User: The target is large ribosomal subunit protein uL23 from Euryarchaeota.

Target sequence: MILKYPYATEKASMIVERDGQLQFIVDRKASKGQIKVAIEKMFDQPVTRVRTLMNNRGEKKAMVSFSNPKAAEEILSRLGIM

Starting antibody Fv, numbered sequentially along each chain: VH: QVQLQESGPGLVKPSETLSLTCTVSGFDFYGQSYHWVRQAPGKGLEWLGVIYYKGNTEYNTPFTSRLTISVDTSKNQFSLKLSSVTAADTAVYYCARGKFSALHHWGQGTLVTVSS VL: EIVLTQSPDFQSVTPKEKVTITCRASQSVYVNLHWYQQKPDQSPKLLIKHASWLASGIPSRFSGSGSGTDFTLTINSLEAEDAATYYCQQYLNGRLTFGQGTKLEIK

Folding the sequences together gives this model.
Amino acid sequence: MILKYPYATEKASMIVERDGQLQFIVDRKASKGQIKVAIEKMFDQPVTRVRTLMNNRGEKKAMVSFSNPKAAEEILSRLGIM
Amino acid sequence: QVQLQESGPGLVKPSETLSLTCTVSGFDFYGQSYHWVRQAPGKGLEWLGVIYYKGNTEYNTPFTSRLTISVDTSKNQFSLKLSSVTAADTAVYYCARGKFSALHHWGQGTLVTVSS
Amino acid sequence: EIVLTQSPDFQSVTPKEKVTITCRASQSVYVNLHWYQQKPDQSPKLLIKHASWLASGIPSRFSGSGSGTDFTLTINSLEAEDAATYYCQQYLNGRLTFGQGTKLEIK
Repeated sequence: MILKYPYATEKASMIVERDGQLQFIVDRKASKGQIKVAIEKMFDQPVTRVRTLMNNRGEKKAMVSFSNPKAAEEILSRLGIM
Repeated sequence: QVQLQESGPGLVKPSETLSLTCTVSGFDFYGQSYHWVRQAPGKGLEWLGVIYYKGNTEYNTPFTSRLTISVDTSKNQFSLKLSSVTAADTAVYYCARGKFSALHHWGQGTLVTVSS
Repeated sequence: EIVLTQSPDFQSVTPKEKVTITCRASQSVYVNLHWYQQKPDQSPKLLIKHASWLASGIPSRFSGSGSGTDFTLTINSLEAEDAATYYCQQYLNGRLTFGQGTKLEIK
């Protein structure tokens, strides 16, 4: 419920490679702490930072950083998105 | 509850192909990795390779020319073929399922002996 | 290839003692370091993931620490059932490696 879907555009993939951040569309009411726990549970990777913003469509986007700086790229690659 | 079970011949002749299958209850498509690991008698664990549900694979370097890992999602199975075996390939072979880096679930293992 | 070196290779231990096992990586694995227990004639079992996260169902006497290249598995009050071989493992850059193992036996 908290995690809706990965934000997997071509541009987002380039940002993952550059910044090591996983981008996800999340529940509008989800706190950064709830997002951290959900990501760690789903992907089995320790999270160091979560940032959020609201887009023009009213969707909450999370930018997630990990203790392993390669984790975002590995997650997307193993899911077949990159 | 996930269960993995290895199956295949326990005896293989030198120069032939070792072939094993792992059947997975609760075969899950997303976020899972399916691994083969072996352990020679009295020795440590040796990773052979991995397959993801979309069929992409990664093989440990010594095995890249001899190893094929494949998946059959309709049967909830993934398989190992190791060609040109020698006595050095005698080991207990485990299948395992992981989430991105740790191996959370393991089969019971099956001993394969390479002998004339 | 990232080489994991465990210490010691073998340790004879008395119940109730605190036991420490180390794993050193040849290059940084950040926190991507996992520990397994393998009892005689059994499959390995995940104990600790990401250096310090206790796996489901594992007793609290087990703990892990470390990051980068130096990692420690601790058993705070050894029980007889803990006699086993312990392995560390990493999986970065498409290559999964295990340490050589540490065998614990009861005195």

Expert: Every structure and binding effect here is a computational prediction, not a measurement.

User: Would light-chain W53K hurt the antibody's grip on the target?

Expert: Yes, it is predicted to bind more weakly than the starting design, our initial reference. In CDR-L2, the tryptophan rests against target E40 and P46. The mutant cannot be placed confidently, but lysine's charge may be poor compensation for losing that broad ring.

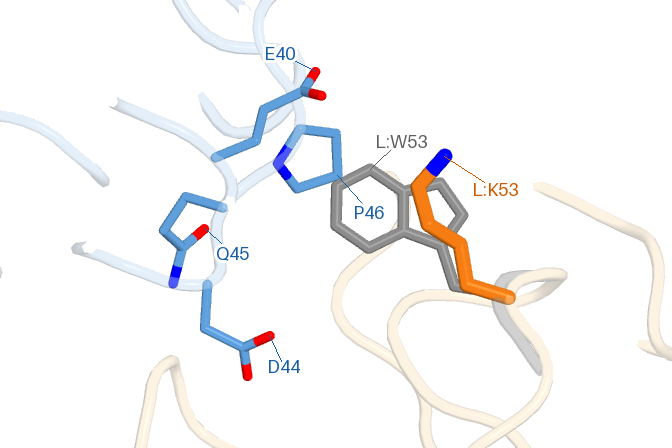
Light-chain W53K is overlaid on the reference pose near target E40, D44, Q45 and P46, with the old side chain gray, the new one orange and target residues blue. Only one of the repeated predictions is pictured each time, with dashes for its possible hydrogen bonds; the text follows the consensus of the predictions, so the two can differ.

User: True or false: with heavy-chain H104S + light-chain W53T, the antibody binds less well than the reference.

Expert: True, as modelled. H104 in CDR-H3 hydrogen-bonds to and packs against D44 in a target loop, while W53 covers target E40 and P46. Both rings give way to small polar groups, and no reliable pose emerges to apportion the blame.

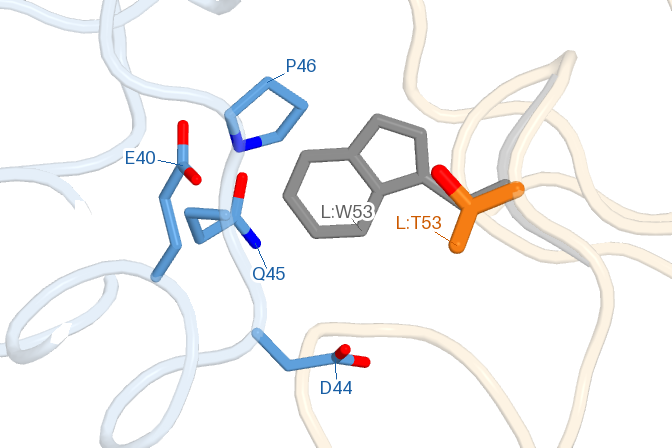
Light-chain W53T is laid onto the reference pose beside target E40, D44, Q45 and P46.

User: Does heavy-chain Y52L + light-chain W53Y improve binding?

Expert: No, predicted binding worsens. Y52 in CDR-H2 lies against target R78 and forms a hydrogen bond that leucine's side chain cannot make. The light-chain substitution keeps an aromatic ring, though a smaller one. The new contacts are uncertain, and either change could be responsible.

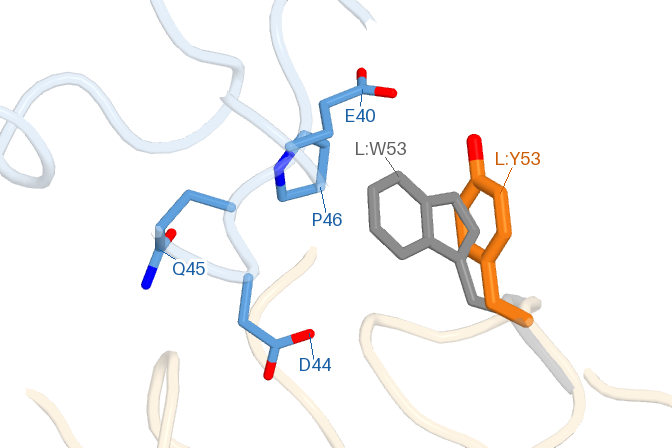
Light-chain W53Y is superimposed on the reference pose near target E40, D44, Q45 and P46.

User: How does heavy-chain H104D + light-chain W53T affect recognition?

Expert: Recognition is expected to suffer. The rings touching target D44, E40 and P46 are gone, and the new aspartate could repel D44. Without a dependable pose, that remains an inference.

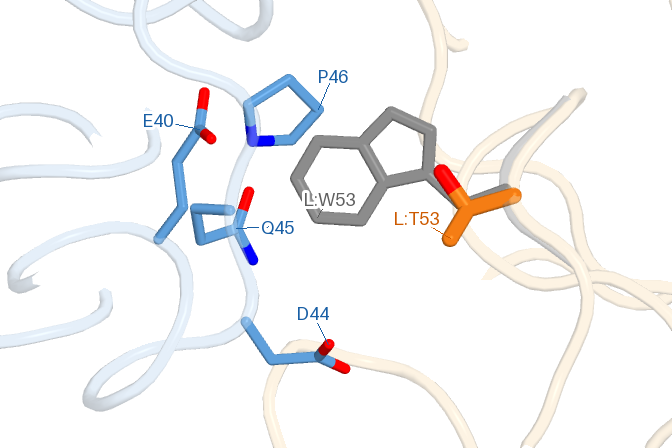
Light-chain W53T appears on the reference pose with target E40, D44, Q45 and P46.

User: Suppose I introduce heavy-chain N56R + light-chain L92R. What happens to binding?

Expert: Predicted binding decreases. N56 in CDR-H2 only grazes target S77, and L92 in CDR-L3 brushes target N68 and E74. Two long, positive side chains may fit these margins poorly, but the mutant's placement is too uncertain to explain the loss.

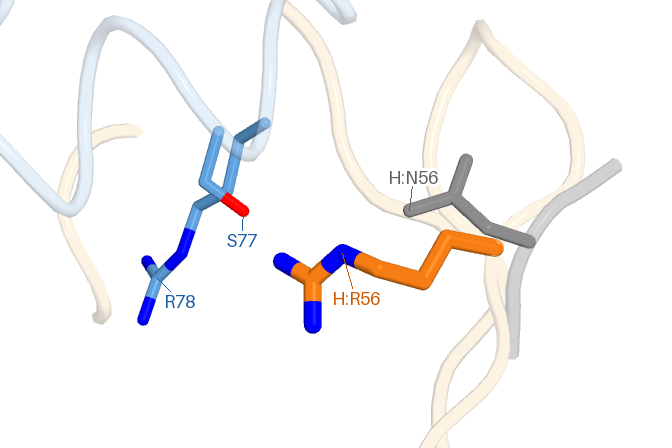
Heavy-chain N56R is overlaid on the reference pose near target S77 and R78.

User: Would heavy-chain G31F loosen the antibody's hold?

Expert: No, it is predicted to strengthen it, and this mutant becomes the reference. The glycine in CDR-H1 scarcely reaches target L79, whereas phenylalanine packs against M42, F43 and L79. Covering this hydrophobic patch on the target's helices probably explains the gain.

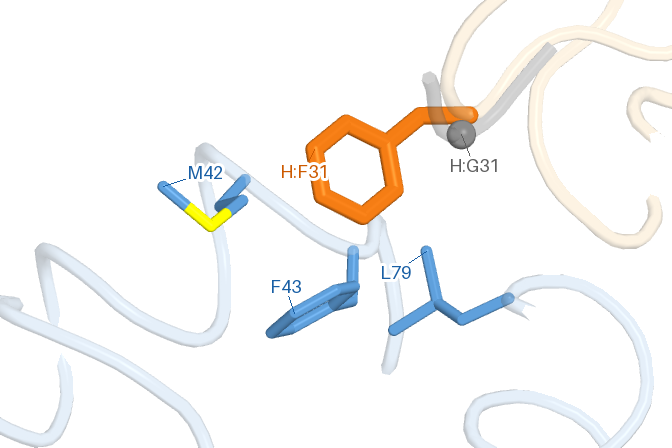
Heavy-chain G31F is shown with target M42, F43 and L79.

User: True or false: heavy-chain F100L + light-chain W53T falls short of this reference.

Expert: False; modelled binding improves, and both substitutions carry forward. In CDR-H3, F100 contacts target F43, I75 and R78. Leucine gives up F43, adds Q45, A71 and E74, and keeps the backbone hydrogen bond to R78. Heavy-chain F31 gains target I75 and R78, while heavy-chain Y30 takes over its contact with M42. Light-chain T53 makes no lasting contact, so the tryptophan's packing seems dispensable here. Neither substitution can be credited alone.

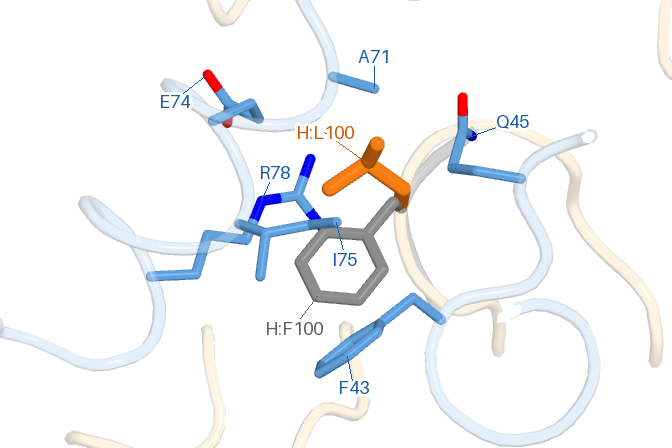
Heavy-chain F100L is shown among target F43, Q45, A71, E74, I75 and R78.

User: Does heavy-chain H104S by itself improve binding?

Expert: No, computed binding is far worse. No trustworthy pose results, but serine is probably too short to replace histidine's hydrogen bond and packing with target D44.

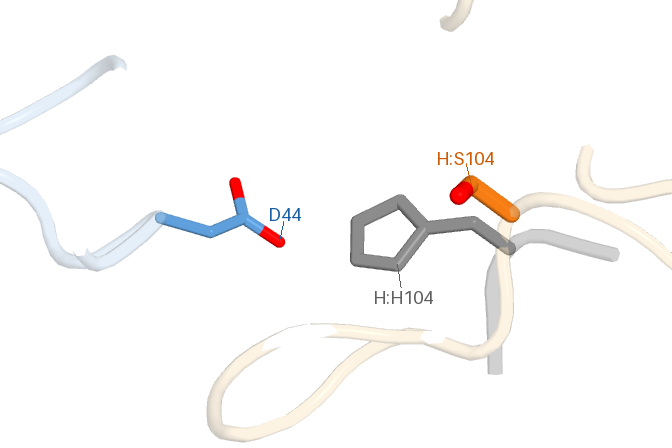
Heavy-chain H104S is shown beside target D44.

User: What does heavy-chain K99R do to recognition?

Expert: Recognition suffers badly in the prediction. K99 in CDR-H3 hydrogen-bonds to the backbone of target K41 and M42, leans on D44, and bonds to R78 through its own backbone. Arginine keeps the charge, so its bulkier, flat tip may be the problem, although its position is unresolved.

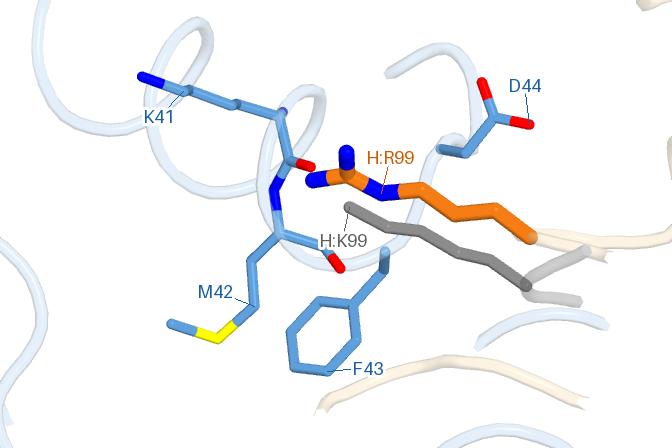
Heavy-chain K99R is laid onto the reference pose near target K41, M42, F43 and D44.

User: If I introduce heavy-chain S33P, what happens?

Expert: Binding is predicted to drop sharply. S33 in CDR-H1 hardly meets target R78, and the mutant has no clear pose, so contacts do not explain this. Proline restricts the backbone and may distort the loop carrying heavy-chain F31.

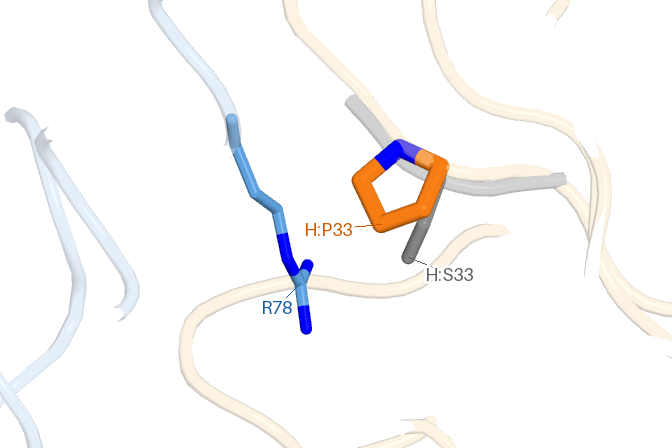
Heavy-chain S33P is superimposed on the reference pose beside target R78.

User: Would light-chain N32D hurt the grip?

Expert: No, the modelled grip improves, and D32 joins the reference. The asparagine in CDR-L1 only skims N68 in a target loop. Aspartate hydrogen-bonds to it and packs against it, plausibly because a carboxylate is a stronger acceptor for that amide. Heavy-chain K99 also gains contact with target F43.

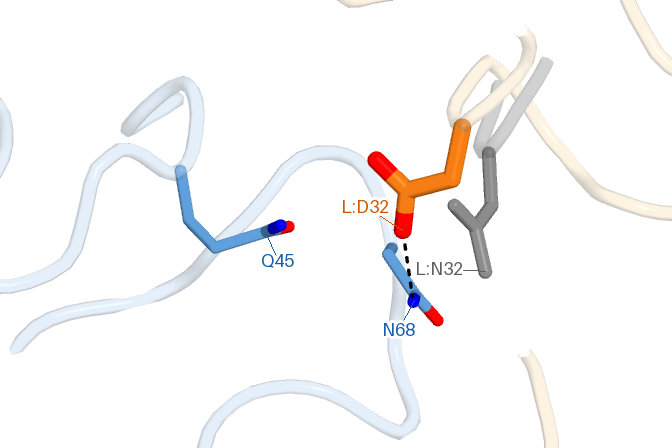
Light-chain N32D is shown with target Q45 and N68.

User: True or false: heavy-chain H104K + light-chain H50K binds less well than the reference.

Expert: True, far less well by prediction. H104 hydrogen-bonds to target D44. H50 in CDR-L2 bonds to that residue's backbone and to target Q45, while lying along D44, Q45 and P46. The lysines cannot be located reliably, but positive charge near D44 apparently does not replace the histidines' fit.

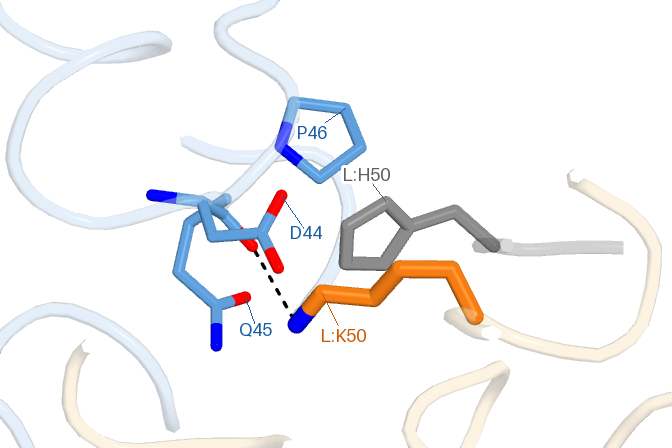
Light-chain H50K is shown with target D44, Q45 and P46.

User: Does heavy-chain K54S improve binding?

Expert: No, it is predicted to be roughly neutral, so the reference keeps K54. This CDR-H2 lysine has only glancing contact with target R78, L79 and G80, and serine has none that persists. There seems little to lose.

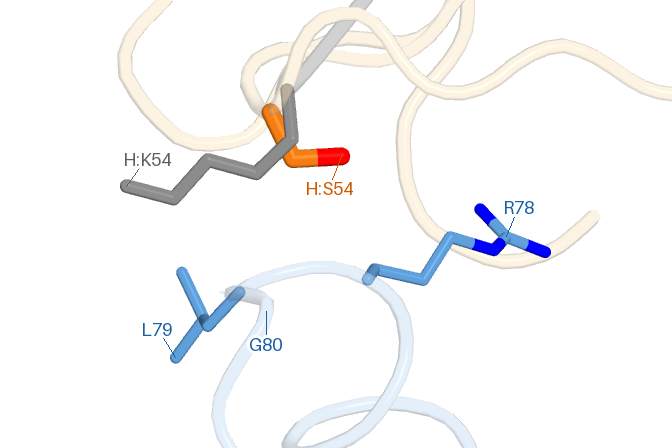
Heavy-chain K54S is shown near target R78, L79 and G80.

User: Can you explain the effect of heavy-chain Y52R on recognition?

Expert: Predicted recognition suffers. Like tyrosine, arginine packs against target R78, but it brings two positive charges close together, probably causing repulsion. Heavy-chain Y30 also loses contact with target M42.

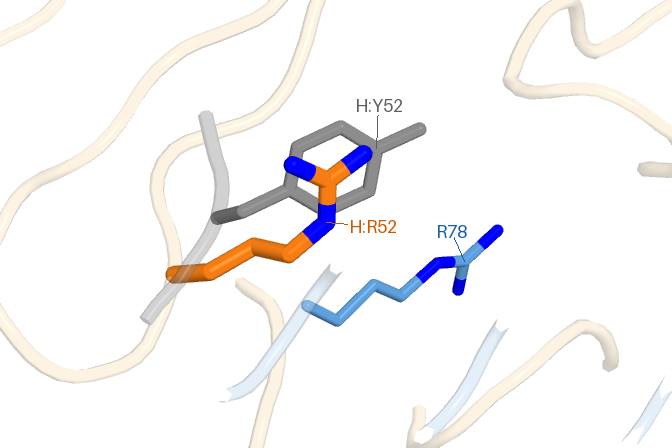
Heavy-chain Y52R is shown beside target R78.

User: What happens if I introduce heavy-chain L100I + light-chain K49G?

Expert: Computed binding falls steeply. Isoleucine keeps the backbone hydrogen bond to target R78 but no longer packs against A71 or R78. Glycine removes framework K49's salt bridge to target D44. Heavy-chain K99 also loses target F43, and heavy-chain S101 loses its hydrogen bond to target Q45. Both substitutions may contribute.

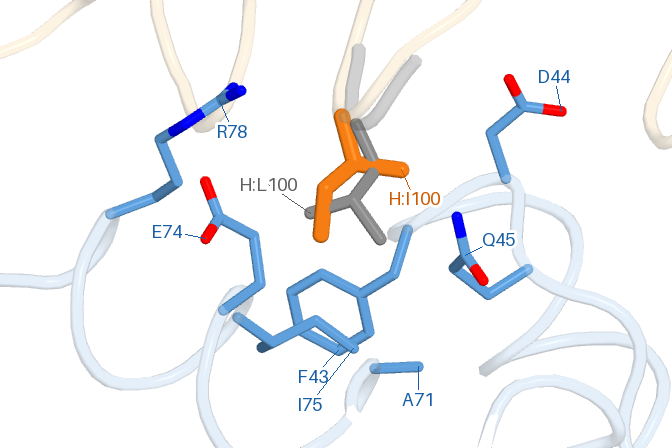
Heavy-chain L100I is shown among target F43, D44, Q45, A71, E74, I75 and R78.

User: Would heavy-chain L100F weaken the hold?

Expert: No, restoring phenylalanine is predicted to improve it, making this the reference. The ring keeps leucine's contacts with target Q45, A71, E74 and I75, and the backbone bond to R78 remains, though packing on R78 goes. Also lost are contacts from heavy-chain K99 and S101 and light-chain Y30 to target F43, Q45 and K70, respectively. The contacts therefore do not explain the gain; perhaps the ring fills the space better.

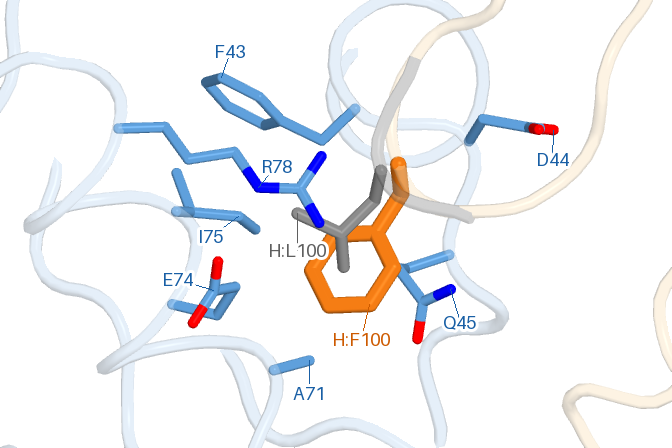
Heavy-chain L100F is shown among target F43, D44, Q45, A71, E74, I75 and R78.

User: Which design is best overall?

Expert: The one carrying heavy-chain G31F + light-chain N32D + light-chain W53T. It has a confidently modelled interface and is predicted to bind far better than the start.

Its sequence: VH: QVQLQESGPGLVKPSETLSLTCTVSGFDFYFQSYHWVRQAPGKGLEWLGVIYYKGNTEYNTPFTSRLTISVDTSKNQFSLKLSSVTAADTAVYYCARGKFSALHHWGQGTLVTVSS VL: EIVLTQSPDFQSVTPKEKVTITCRASQSVYVDLHWYQQKPDQSPKLLIKHASTLASGIPSRFSGSGSGTDFTLTINSLEAEDAATYYCQQYLNGRLTFGQGTKLEIK

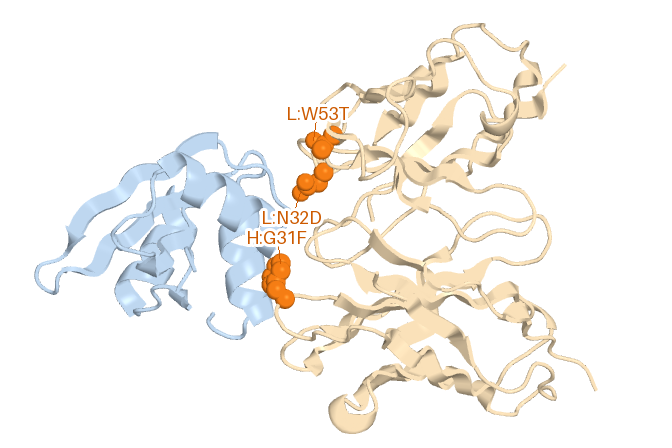
The final complex shows the target in pale blue and the antibody in pale orange, with side chains that differ from the start as orange spheres.

User: What does this target want from a binder?

Expert: Against the target's helices, the predictions favor aromatic side chains: heavy-chain F31 on F43, I75, R78 and L79, heavy-chain F100 on A71, E74 and I75, and heavy-chain Y52 on R78.

At the target's loops, they favor closely fitted polar partners. Heavy-chain H104 and K99 and light-chain H50 and K49 surround target D44, while light-chain D32 hydrogen-bonds to target Q45 and N68. Heavy-chain position 54 tolerates serine. Light-chain position 53 seems to depend on context, since lysine hurts the starting design but the best design carries threonine.

The predictions argue against positive charge at heavy-chain 52, proline at heavy-chain 33, and shrinking or reshaping the side chains around target D44, even when their charge is preserved.